The starting design is an antibody Fv whose heavy and light chain loops sit across helices and a connecting loop of the target, a bacterial DUF86 domain-containing protein.

Target sequence: MDRDRAYIFDITEAARLALSYVDDLTLKDFLLDTRCQDAVIRRIEVNGEAARRVSSQTRELHPEIPWAAMIGMRNLMIHDYDDVDMDIVWDTVHRDLPELLALLDPLAPESKG

Starting design: VH: QVQLVQSGAEVKKPGSSVKVSCKASGGTSTNYTLSWVRQAPGQGLEWMGWIKTYSGETNYAQKFQGRVIITADESSNTAYMELNSLKSEDTAVYYCAKADLTFLPTPGGDDYVFDYIWGQGTMVTVSS VL: DIVLTQTPLSLPVSLGDQASISCRSSQSLLNSNGNNYLHWYLQKPGQSPKLLIYKASNRFSGVPDRFSGSGSGTDFTLKISRVEAEDLGVYFCSQNLKLYVLTFGAGTKLELK

Co-folded model of the target and the binder:
Amino acid sequence: MDRDRAYIFDITEAARLALSYVDDLTLKDFLLDTRCQDAVIRRIEVNGEAARRVSSQTRELHPEIPWAAMIGMRNLMIHDYDDVDMDIVWDTVHRDLPELLALLDPLAPESKG
Amino acid sequence: QVQLVQSGAEVKKPGSSVKVSCKASGGTSTNYTLSWVRQAPGQGLEWMGWIKTYSGETNYAQKFQGRVIITADESSNTAYMELNSLKSEDTAVYYCAKADLTFLPTPGGDDYVFDYIWGQGTMVTVSS
Amino acid sequence: DIVLTQTPLSLPVSLGDQASISCRSSQSLLNSNGNNYLHWYLQKPGQSPKLLIYKASNRFSGVPDRFSGSGSGTDFTLKISRVEAEDLGVYFCSQNLKLYVLTFGAGTKLELK
């Protein structure tokens, strides 16, 4: 249980950092900024690795959290990064991560939303 | 949730051109890769090319390079495929297809796959 | 360009038979990540293709366990352990080693004797 709280914190922080990296950017700006792309991809990898380490017990208690999507995105970033449209990465950050943070907020005892 | 609706069937003469439309609805993204695939009667599936709908970047199969033009209108969420210099062997059903990222359980952990969303198809008949 | 060769092109069966379909690729479909980017689809008359097997051997959601895929590199096999009436149609192998480029085999028509 203590380890799961630390992993949930790591999920939350990786999501917050990814959002901060694209703050005030347009999609066009992001597509031209390979440094920002690499930084965001790294946060998505950390997010999914932390999700993978959360116990099955905790995941079963919280089926509303998209565990499979976080772990699958990590795998995509690791294995197919070279081919995948950066638009998928952009959409993950702008659509999925805010929703994720809202779902995680009740679980993170020290998190600020 | 995304649906792709294509324009209606067309009959064309050899040497002319055809422009098929594909309108996406039910989603909020304007940033995706849309492929065009055709199937001649009783034949297999043949990939023609894709477009990145936001940037307008295209990639055409070598067979169609120089004859196909794929475009997108972001404001109407509609893509177009134009095939020029039509021949009788271009008679086929033309499909638009969108890659849809799906996450699936696996024994080694969760994984991903592109499962395609297909338009209903547009029959183009080229006859003299 | 990658060429996929399916055999046989027509496979007459009786219900309850085992069926086996081969797909050979002109280039290896094994990515450095250990995945084979070879997929199997079923197309019934008047319908779009439906995904059956992804990455050579994984059943897509809702696909019965009588379908199995095997192979690696350039040689792949789809098997149906006991053919049912709903399994009739045209089977395609497909590759997307470049994620958005779709190459298909010519198809194998599974039909009643």
């Amino acid at each position: 249980m203590d380890r799961d709280r630390a992993y949930i914190f790591d999920i939350t922080e990786a999501a917050r950092l990814a959002l901060s990296y694209v703050d005030d950017l347009t999609l066009k700006d992001f597509l031209l900024d390979t440094r920002c792309q690499d930084a965001v991809i790294r946060r998505i990898e950390v997010n999914g690795e932390a999700a993978r380490r959360v116990s099955s017990q905790t995941r079963e208690l919280h089926p509303e959290i998209p565990w499979a999507a976080m772990i699958g995105m990590r795998n995509l970033m690791i294995h197919d990064y070279d081919d995948v449209d950066m638009d998928i990465v952009w959409d993950t950050v702008h659509r999925d991560l805010p929703e994720l943070l809202a779902l995680l907020d009740p679980l993170a005892p020290e998190s600020k939303g | 949730q995304v649906q792709l609706v294509q324009s209606g069937a067309e009959v064309k003469k050899p040497g002319s051109s055809v422009k098929v439309s594909c309108k996406a609805s039910g989603g909020t993204s304007t940033n995706y890769t849309l492929s065009w695939v055709r199937q001649a009667p009783g034949q297999g599936l043949e990939w023609m090319g894709w477009i990145k709908t936001y940037s307008g970047e295209t990639n055409y199969a070598q067979k169609f390079q120089g004859r196909v033009i794929i475009t997108a209108d972001e404001s109407s969420n509609t893509a177009y495929m134009e095939l020029n210099s039509l021949k009788s062997e271009d008679t086929a059903v033309y499909y638009c297809a969108k890659a849809d990222l799906t996450f699936l359980p696996t024994p080694g952990g969760d994984d991903y796959v592109f499962d395609y969303i297909w338009g209903q198809g547009t029959m183009v008949t080229v006859s003299s | 360009d990658i060429v996929l060769t399916q055999t046989p092109l027509s496979l007459p069966v009786s219900l309850g038979d085992q069926a086996s379909i081969s797909c050979r690729s002109s280039q290896s479909l094994l990515n450095s990540n250990g995945n084979n980017y070879l997929h199997w689809y079923l197309q019934k008359p008047g319908q779009s293709p439906k995904l059956l097997i992804y990455k050579a051997s994984n059943r897509f959601s809702g696909v019965p366990d009588r379908f199995s895929g095997s192979g690696s590199g350039t040689d792949f096999t789809l098997k149906i352990s006991r053919v049912e009436a709903e399994d009739l149609g045209v089977y395609f192998c497909s590759q997307n080693l470049k994620l958005y480029v779709l190459t298909f085999g010519a198809g194998t028509k599974l039909e009643l004797k």

All structures here are predictions, and every outcome is computed from them rather than measured. Residues are numbered sequentially along each chain.

The target's loop is acidic. Its Asp85 forms a salt bridge with heavy Lys52 and hydrogen bonds with heavy Thr33 and light Tyr100, while its Asp80 bonds to heavy Tyr112 and light Tyr37. On the neighbouring helix, heavy Phe103 of CDR-H3 covers target Ala69, Gly72 and Met73. Each variant is compared with the template, the best design so far.

## Light 99

Q: What does light Leu99Ile do in CDR-L3?

A: Predicted affinity is essentially unchanged, and the template keeps leucine. Both isomers rest against target Asp80, Asp83 and Val84. Isoleucine adds a backbone hydrogen bond to Asp83, with no evident benefit.

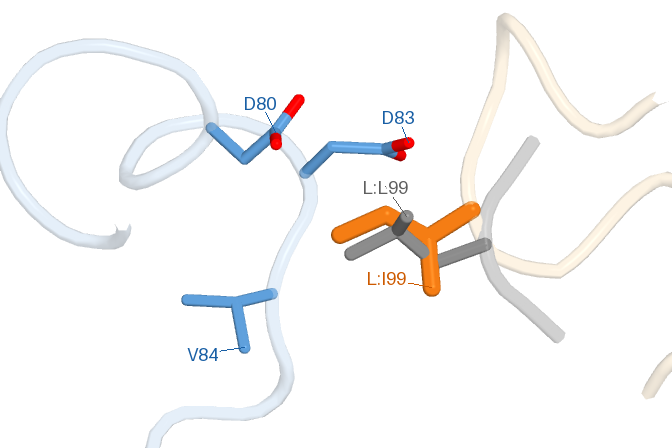
Light Leu99Ile, with the old side chain gray, the new one orange, and target Asp80, Asp83 and Val84 blue. Only one of the repeated predictions is pictured each time, with dashes for its possible hydrogen bonds; the discussion ignores those that don't recur across predictions.

## Heavy 101 and 110, light 37

Q: How do heavy Leu101Phe, heavy Asp110Asn and light Tyr37Asn fare together?

A: The variant scores below the template and is set aside. It adopts a different pose, with heavy 101 leaving target Leu76 for Ile88, Asp91 and Arg95. Heavy 110 loses target Ala68, Ile71 and Asn75, and light 37 loses its bond to target Asp80. No single substitution can be blamed.

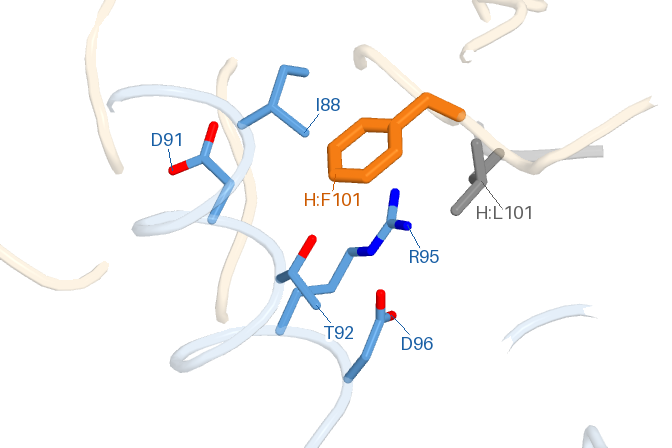
Heavy Leu101Phe near target Ile88, Asp91 and Arg95, with the old binder laid onto the new pose.

## Heavy 112

Q: What follows when heavy Tyr112Glu replaces a CDR-H3 ring with an acid?

A: Predicted affinity increases sharply, and this becomes the template. Tyrosine lies against target Asn75 and Leu76 and bonds to Asp80; glutamate lies against Gly72 and Asn75 and bonds to Asn75, whose amide suits a carboxylate partner.

Nearby, heavy Gly109 gains a backbone bond to target Asn75, and heavy Asp111 takes over target Ala68 and Ile71 from heavy Asp110. The gain may reflect this resettling of the loop as much as the glutamate itself.

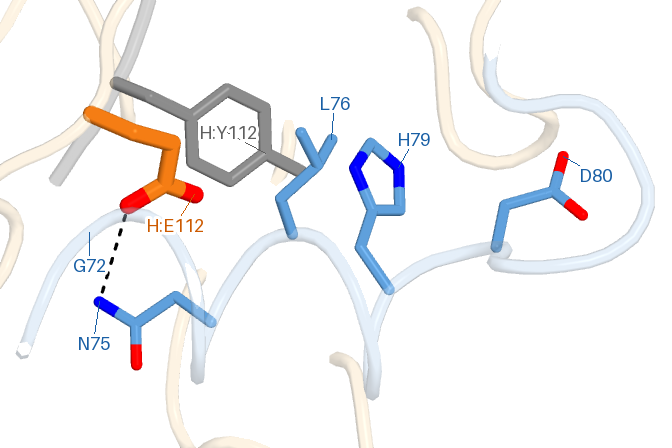
Heavy Tyr112Glu among target Gly72, Asn75, Leu76, His79 and Asp80.

## Light 37

Q: How does a smaller ring, light Tyr37His, compare in CDR-L1?

A: It comes out far behind in the prediction, so tyrosine stays. In this template the tyrosine leans on target His79, whereas histidine finds no stable partner, perhaps for lack of reach. The pose shifts, and heavy Asn31 loses its hold on target Asp87.

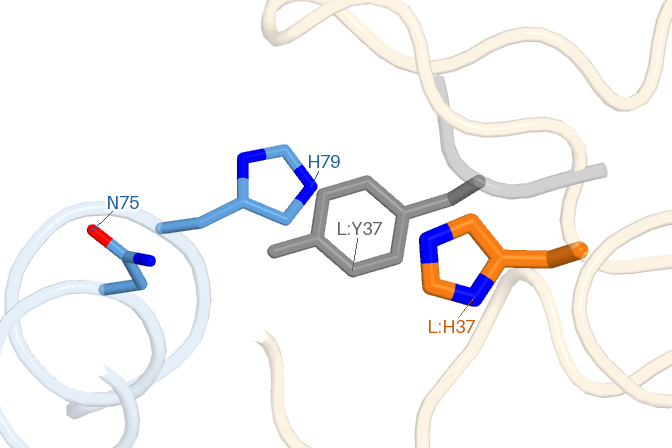
Light Tyr37His with target Asn75 and His79.

## Light 96

Q: What is the effect of adding a charge to CDR-L3 with light Asn96Asp?

A: Predicted affinity decreases, and the substitution is dropped. Either residue makes a backbone hydrogen bond to target His79, but heavy Gly109 and Asp111 lose contacts on the target helix. Extra negative charge may be unwelcome near the acidic loop, though the local contact does not explain the result.

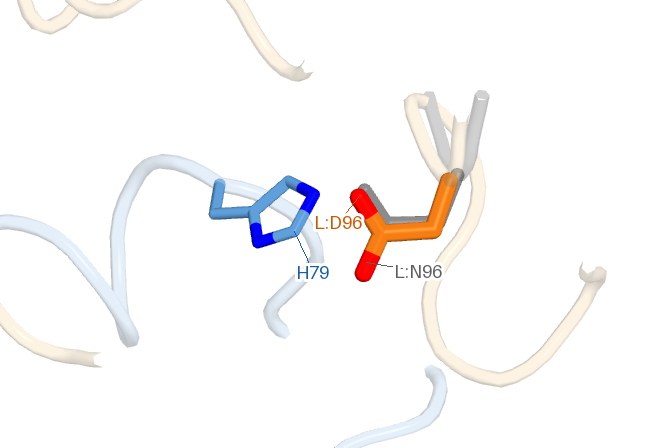
Light Asn96Asp beside target His79.

## Light 37 again

Q: Light Tyr37Ser keeps a hydroxyl on a small side chain. Where does it land?

A: It scores far below the template, which stands. Serine has no lasting contact with target His79, and light Asn33 moves from target Asn75 and Ile78 onto that histidine. Taken with the other replacements at light 37, this suggests that tyrosine's large ring matters.

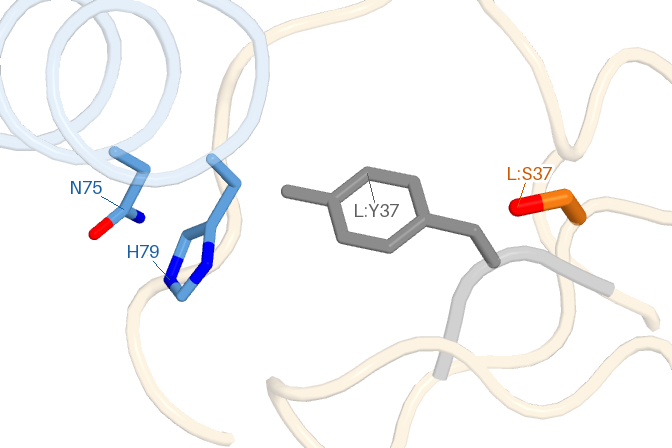
Light Tyr37Ser with target Asn75 and His79.

## Heavy 110

Q: What does one more methylene, heavy Asp110Glu, do in CDR-H3?

A: It is expected to help, and the variant becomes the template. Both acids only graze target Asn75, so the contacts leave the improvement unexplained.

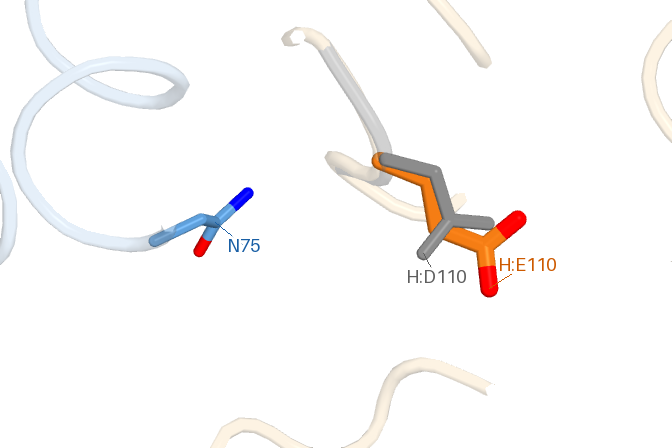
Heavy Asp110Glu near target Asn75.

## Light 33

Q: How does CDR-L1 respond to light Asn33Asp?

A: Predicted affinity is much lower, and the template is retained. Asparagine touches target Ile78 and hydrogen-bonds to the backbone of Asn75. Aspartate lacks the amide's hydrogen bond donor, which may matter in this template, but the variant cannot be placed reliably enough to tell.

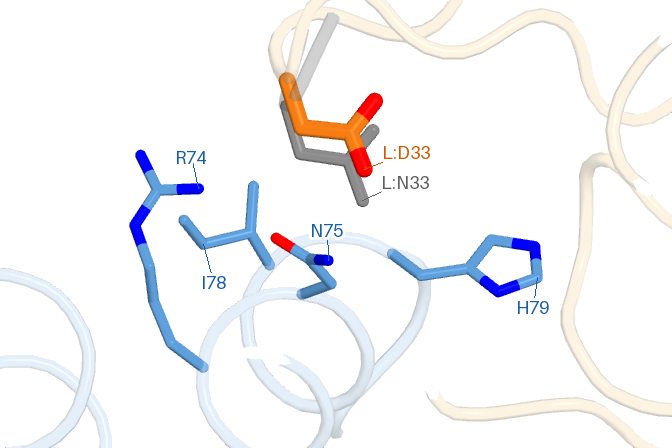
Light Asn33Asp laid onto the earlier pose, near target Arg74, Asn75, Ile78 and His79.

## Heavy 32

Q: What comes of heavy Tyr32Asn in CDR-H1?

A: The variant falls far behind in the prediction and is discarded. Tyrosine only brushes target Asp85, while asparagine gains a backbone bond to it. However, hydrogen bonds from heavy Asn31 to target Asp87 and from heavy Glu112 to target Asn75 disappear. The ring may be supporting the binder's own loops.

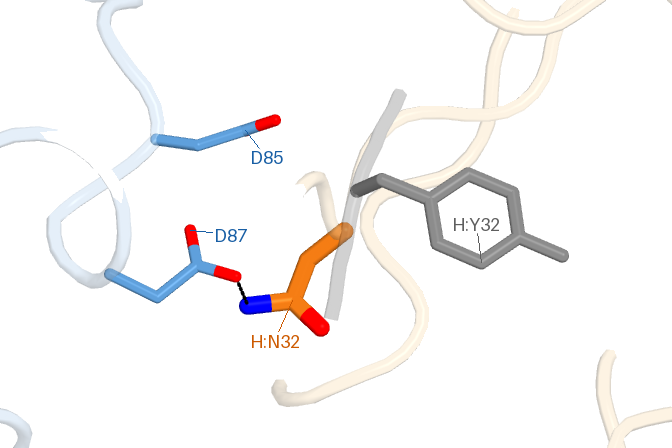
Heavy Tyr32Asn near target Asp85 and Asp87.

## Heavy 29, 52 and 103

Q: What happens with heavy Ser29Asn, Lys52Tyr and Phe103Leu, one in each heavy CDR?

A: Predicted affinity decreases steeply, and none is kept. In a different pose, heavy 52 exchanges its salt bridge to target Asp85 for contact with Arg42 and Val46. Heavy 29 loses its bond to target Asp87, and heavy 103 leaves the patch formed by target Ala68, Ala69, Gly72 and Met73. Any of these losses could contribute.

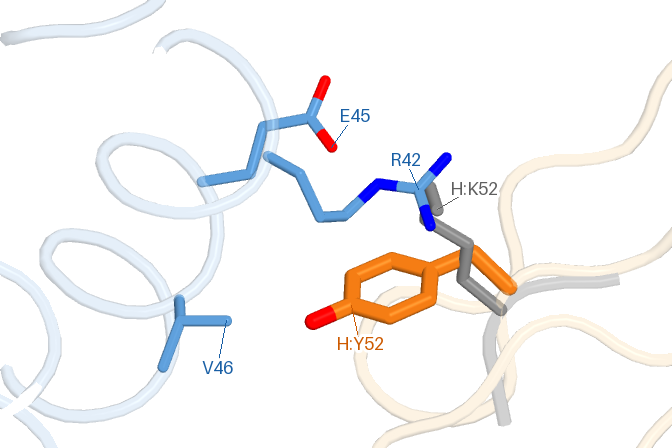
Heavy Lys52Tyr near target Arg42, Glu45 and Val46, with the old binder laid onto the new pose.

## Heavy 109

Q: How does heavy Gly109Thr affect CDR-H3?

A: It is expected to hurt, so glycine remains. The backbone bond to target Asn75 goes, and threonine makes no consistent contact. Heavy Glu110 gains a salt bridge to target Arg59, but heavy Pro105 and Asp111 come off target Ala68. A branched residue may resist a loop shape that glycine allows.

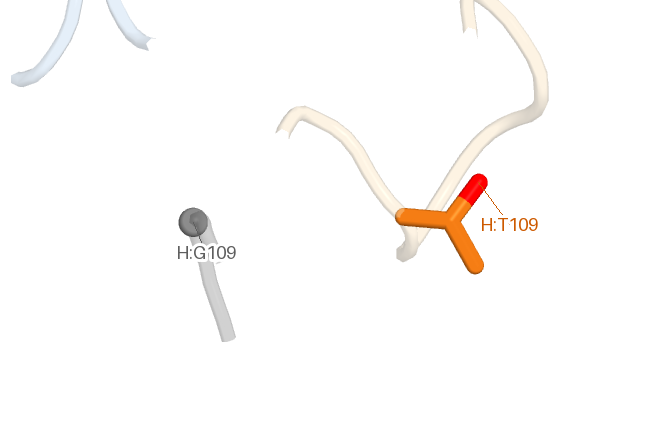
Heavy Gly109Thr, with the old binder laid onto the new pose and no target residue close enough to draw.

## Heavy 31 and 112, light 33

Q: Where does the combination of heavy Asn31Val, heavy Glu112Tyr and light Asn33Asp lead?

A: It comes out ahead in the prediction, and all three enter the template. Heavy Val31 gives up a hydrogen bond to target Asp87 but still touches it, and adds nonpolar contact with target Leu31. The restored heavy Tyr112 covers target Gly72, Asn75 and Leu76 and now bonds to His79. Light Asp33 keeps target Ile78 but loses the Asn75 backbone bond. Elsewhere, heavy Glu110 pairs with target Arg59.

Light Asn33Asp alone scores far lower, and heavy Glu112Tyr reverses an earlier gain, so context appears to matter. Valine is never tested alone and cannot be given the credit.

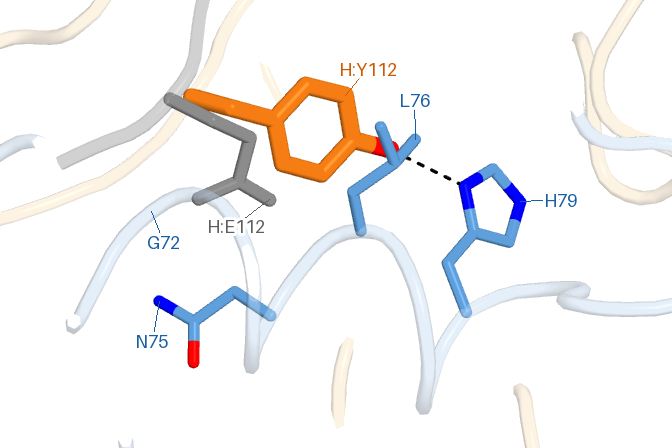
Heavy Glu112Tyr among target Gly72, Asn75, Leu76 and His79.

## Heavy 52

Q: What does heavy Lys52Phe do by itself in CDR-H2?

A: It scores far below the template, and lysine is kept. Lysine pairs with target Asp85 and bonds to the backbone of Asp83, and a phenyl ring can do neither. The variant has no dependable pose, but the result suggests that this acidic loop favors a positive partner.

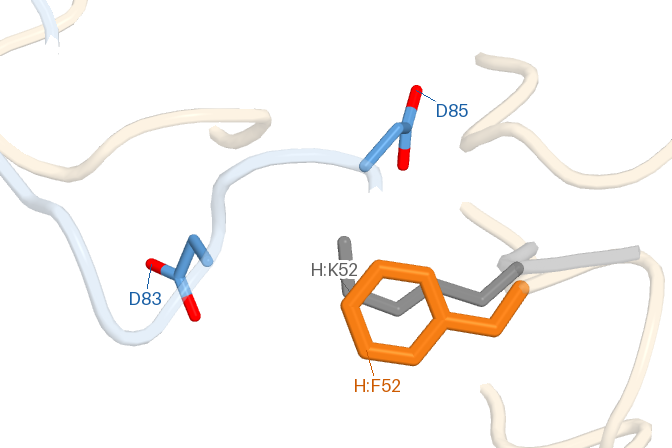
Heavy Lys52Phe laid onto the earlier pose, beside target Asp83 and Asp85.

## Heavy 32 again

Q: How does an aliphatic side chain, heavy Tyr32Leu, compare?

A: Predicted affinity is far lower, leaving the template as it is. Where tyrosine skims target Asp85, leucine rests on Met86 and Asp87. Yet heavy Ser29 loses target Asp87, and heavy Val31 loses target Leu31. As with asparagine, a local gain comes with losses next door, consistent with tyrosine bracing CDR-H1.

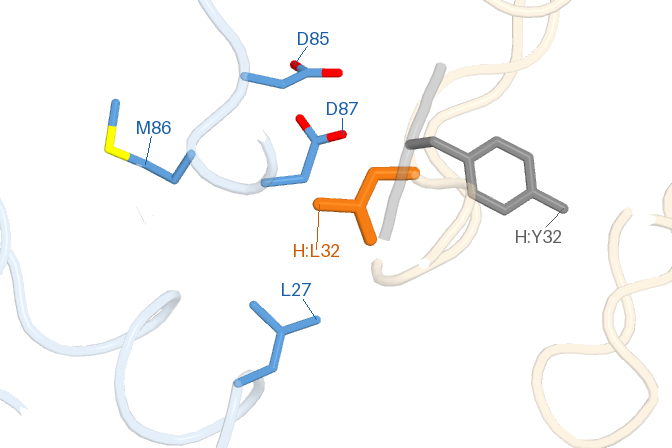
Heavy Tyr32Leu near target Leu27, Asp85, Met86 and Asp87, with the old binder laid onto the new pose.

## The resulting design

The best design overall is: VH: QVQLVQSGAEVKKPGSSVKVSCKASGGTSTVYTLSWVRQAPGQGLEWMGWIKTYSGETNYAQKFQGRVIITADESSNTAYMELNSLKSEDTAVYYCAKADLTFLPTPGGEDYVFDYIWGQGTMVTVSS VL: DIVLTQTPLSLPVSLGDQASISCRSSQSLLNSDGNNYLHWYLQKPGQSPKLLIYKASNRFSGVPDRFSGSGSGTDFTLKISRVEAEDLGVYFCSQNLKLYVLTFGAGTKLELK

It carries heavy Asn31Val, heavy Asp110Glu and light Asn33Asp, and its predicted affinity is much higher than that of the start, with a confidently modelled interface.

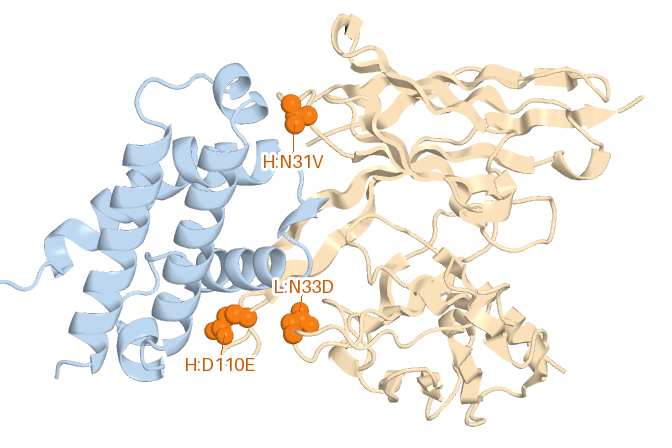
The whole final complex, with the target pale blue, the binder pale orange and side chains that differ from the start as orange spheres.

At the target's acidic loop, the predictions favor a positive charge and hydrogen bond donors: heavy Lys52, heavy Thr33 and light Tyr100 surround target Asp85, with leucine or isoleucine at light 99 alongside. Just beyond, small polar heavy Ser29 bonds to target Asp87, and heavy Val31 and Tyr54 meet target Leu31.

Along the helix leading to target His79, they favor broad nonpolar side chains: heavy Phe103 over target Ala69, Gly72 and Met73, heavy Leu101 and Phe114 on target Leu76, and light Tyr37 against His79. Glutamate is preferred at heavy 110, where it can reach target Arg59. The choices at heavy 112 and light 33 appear to depend on the surrounding sequence.

The predictions argue against an aromatic residue at heavy 52, smaller replacements for light Tyr37 or heavy Tyr32, threonine at heavy 109 and aspartate at light 96. They favor preserving residues that seem to shape the loops, even those that hardly meet the target.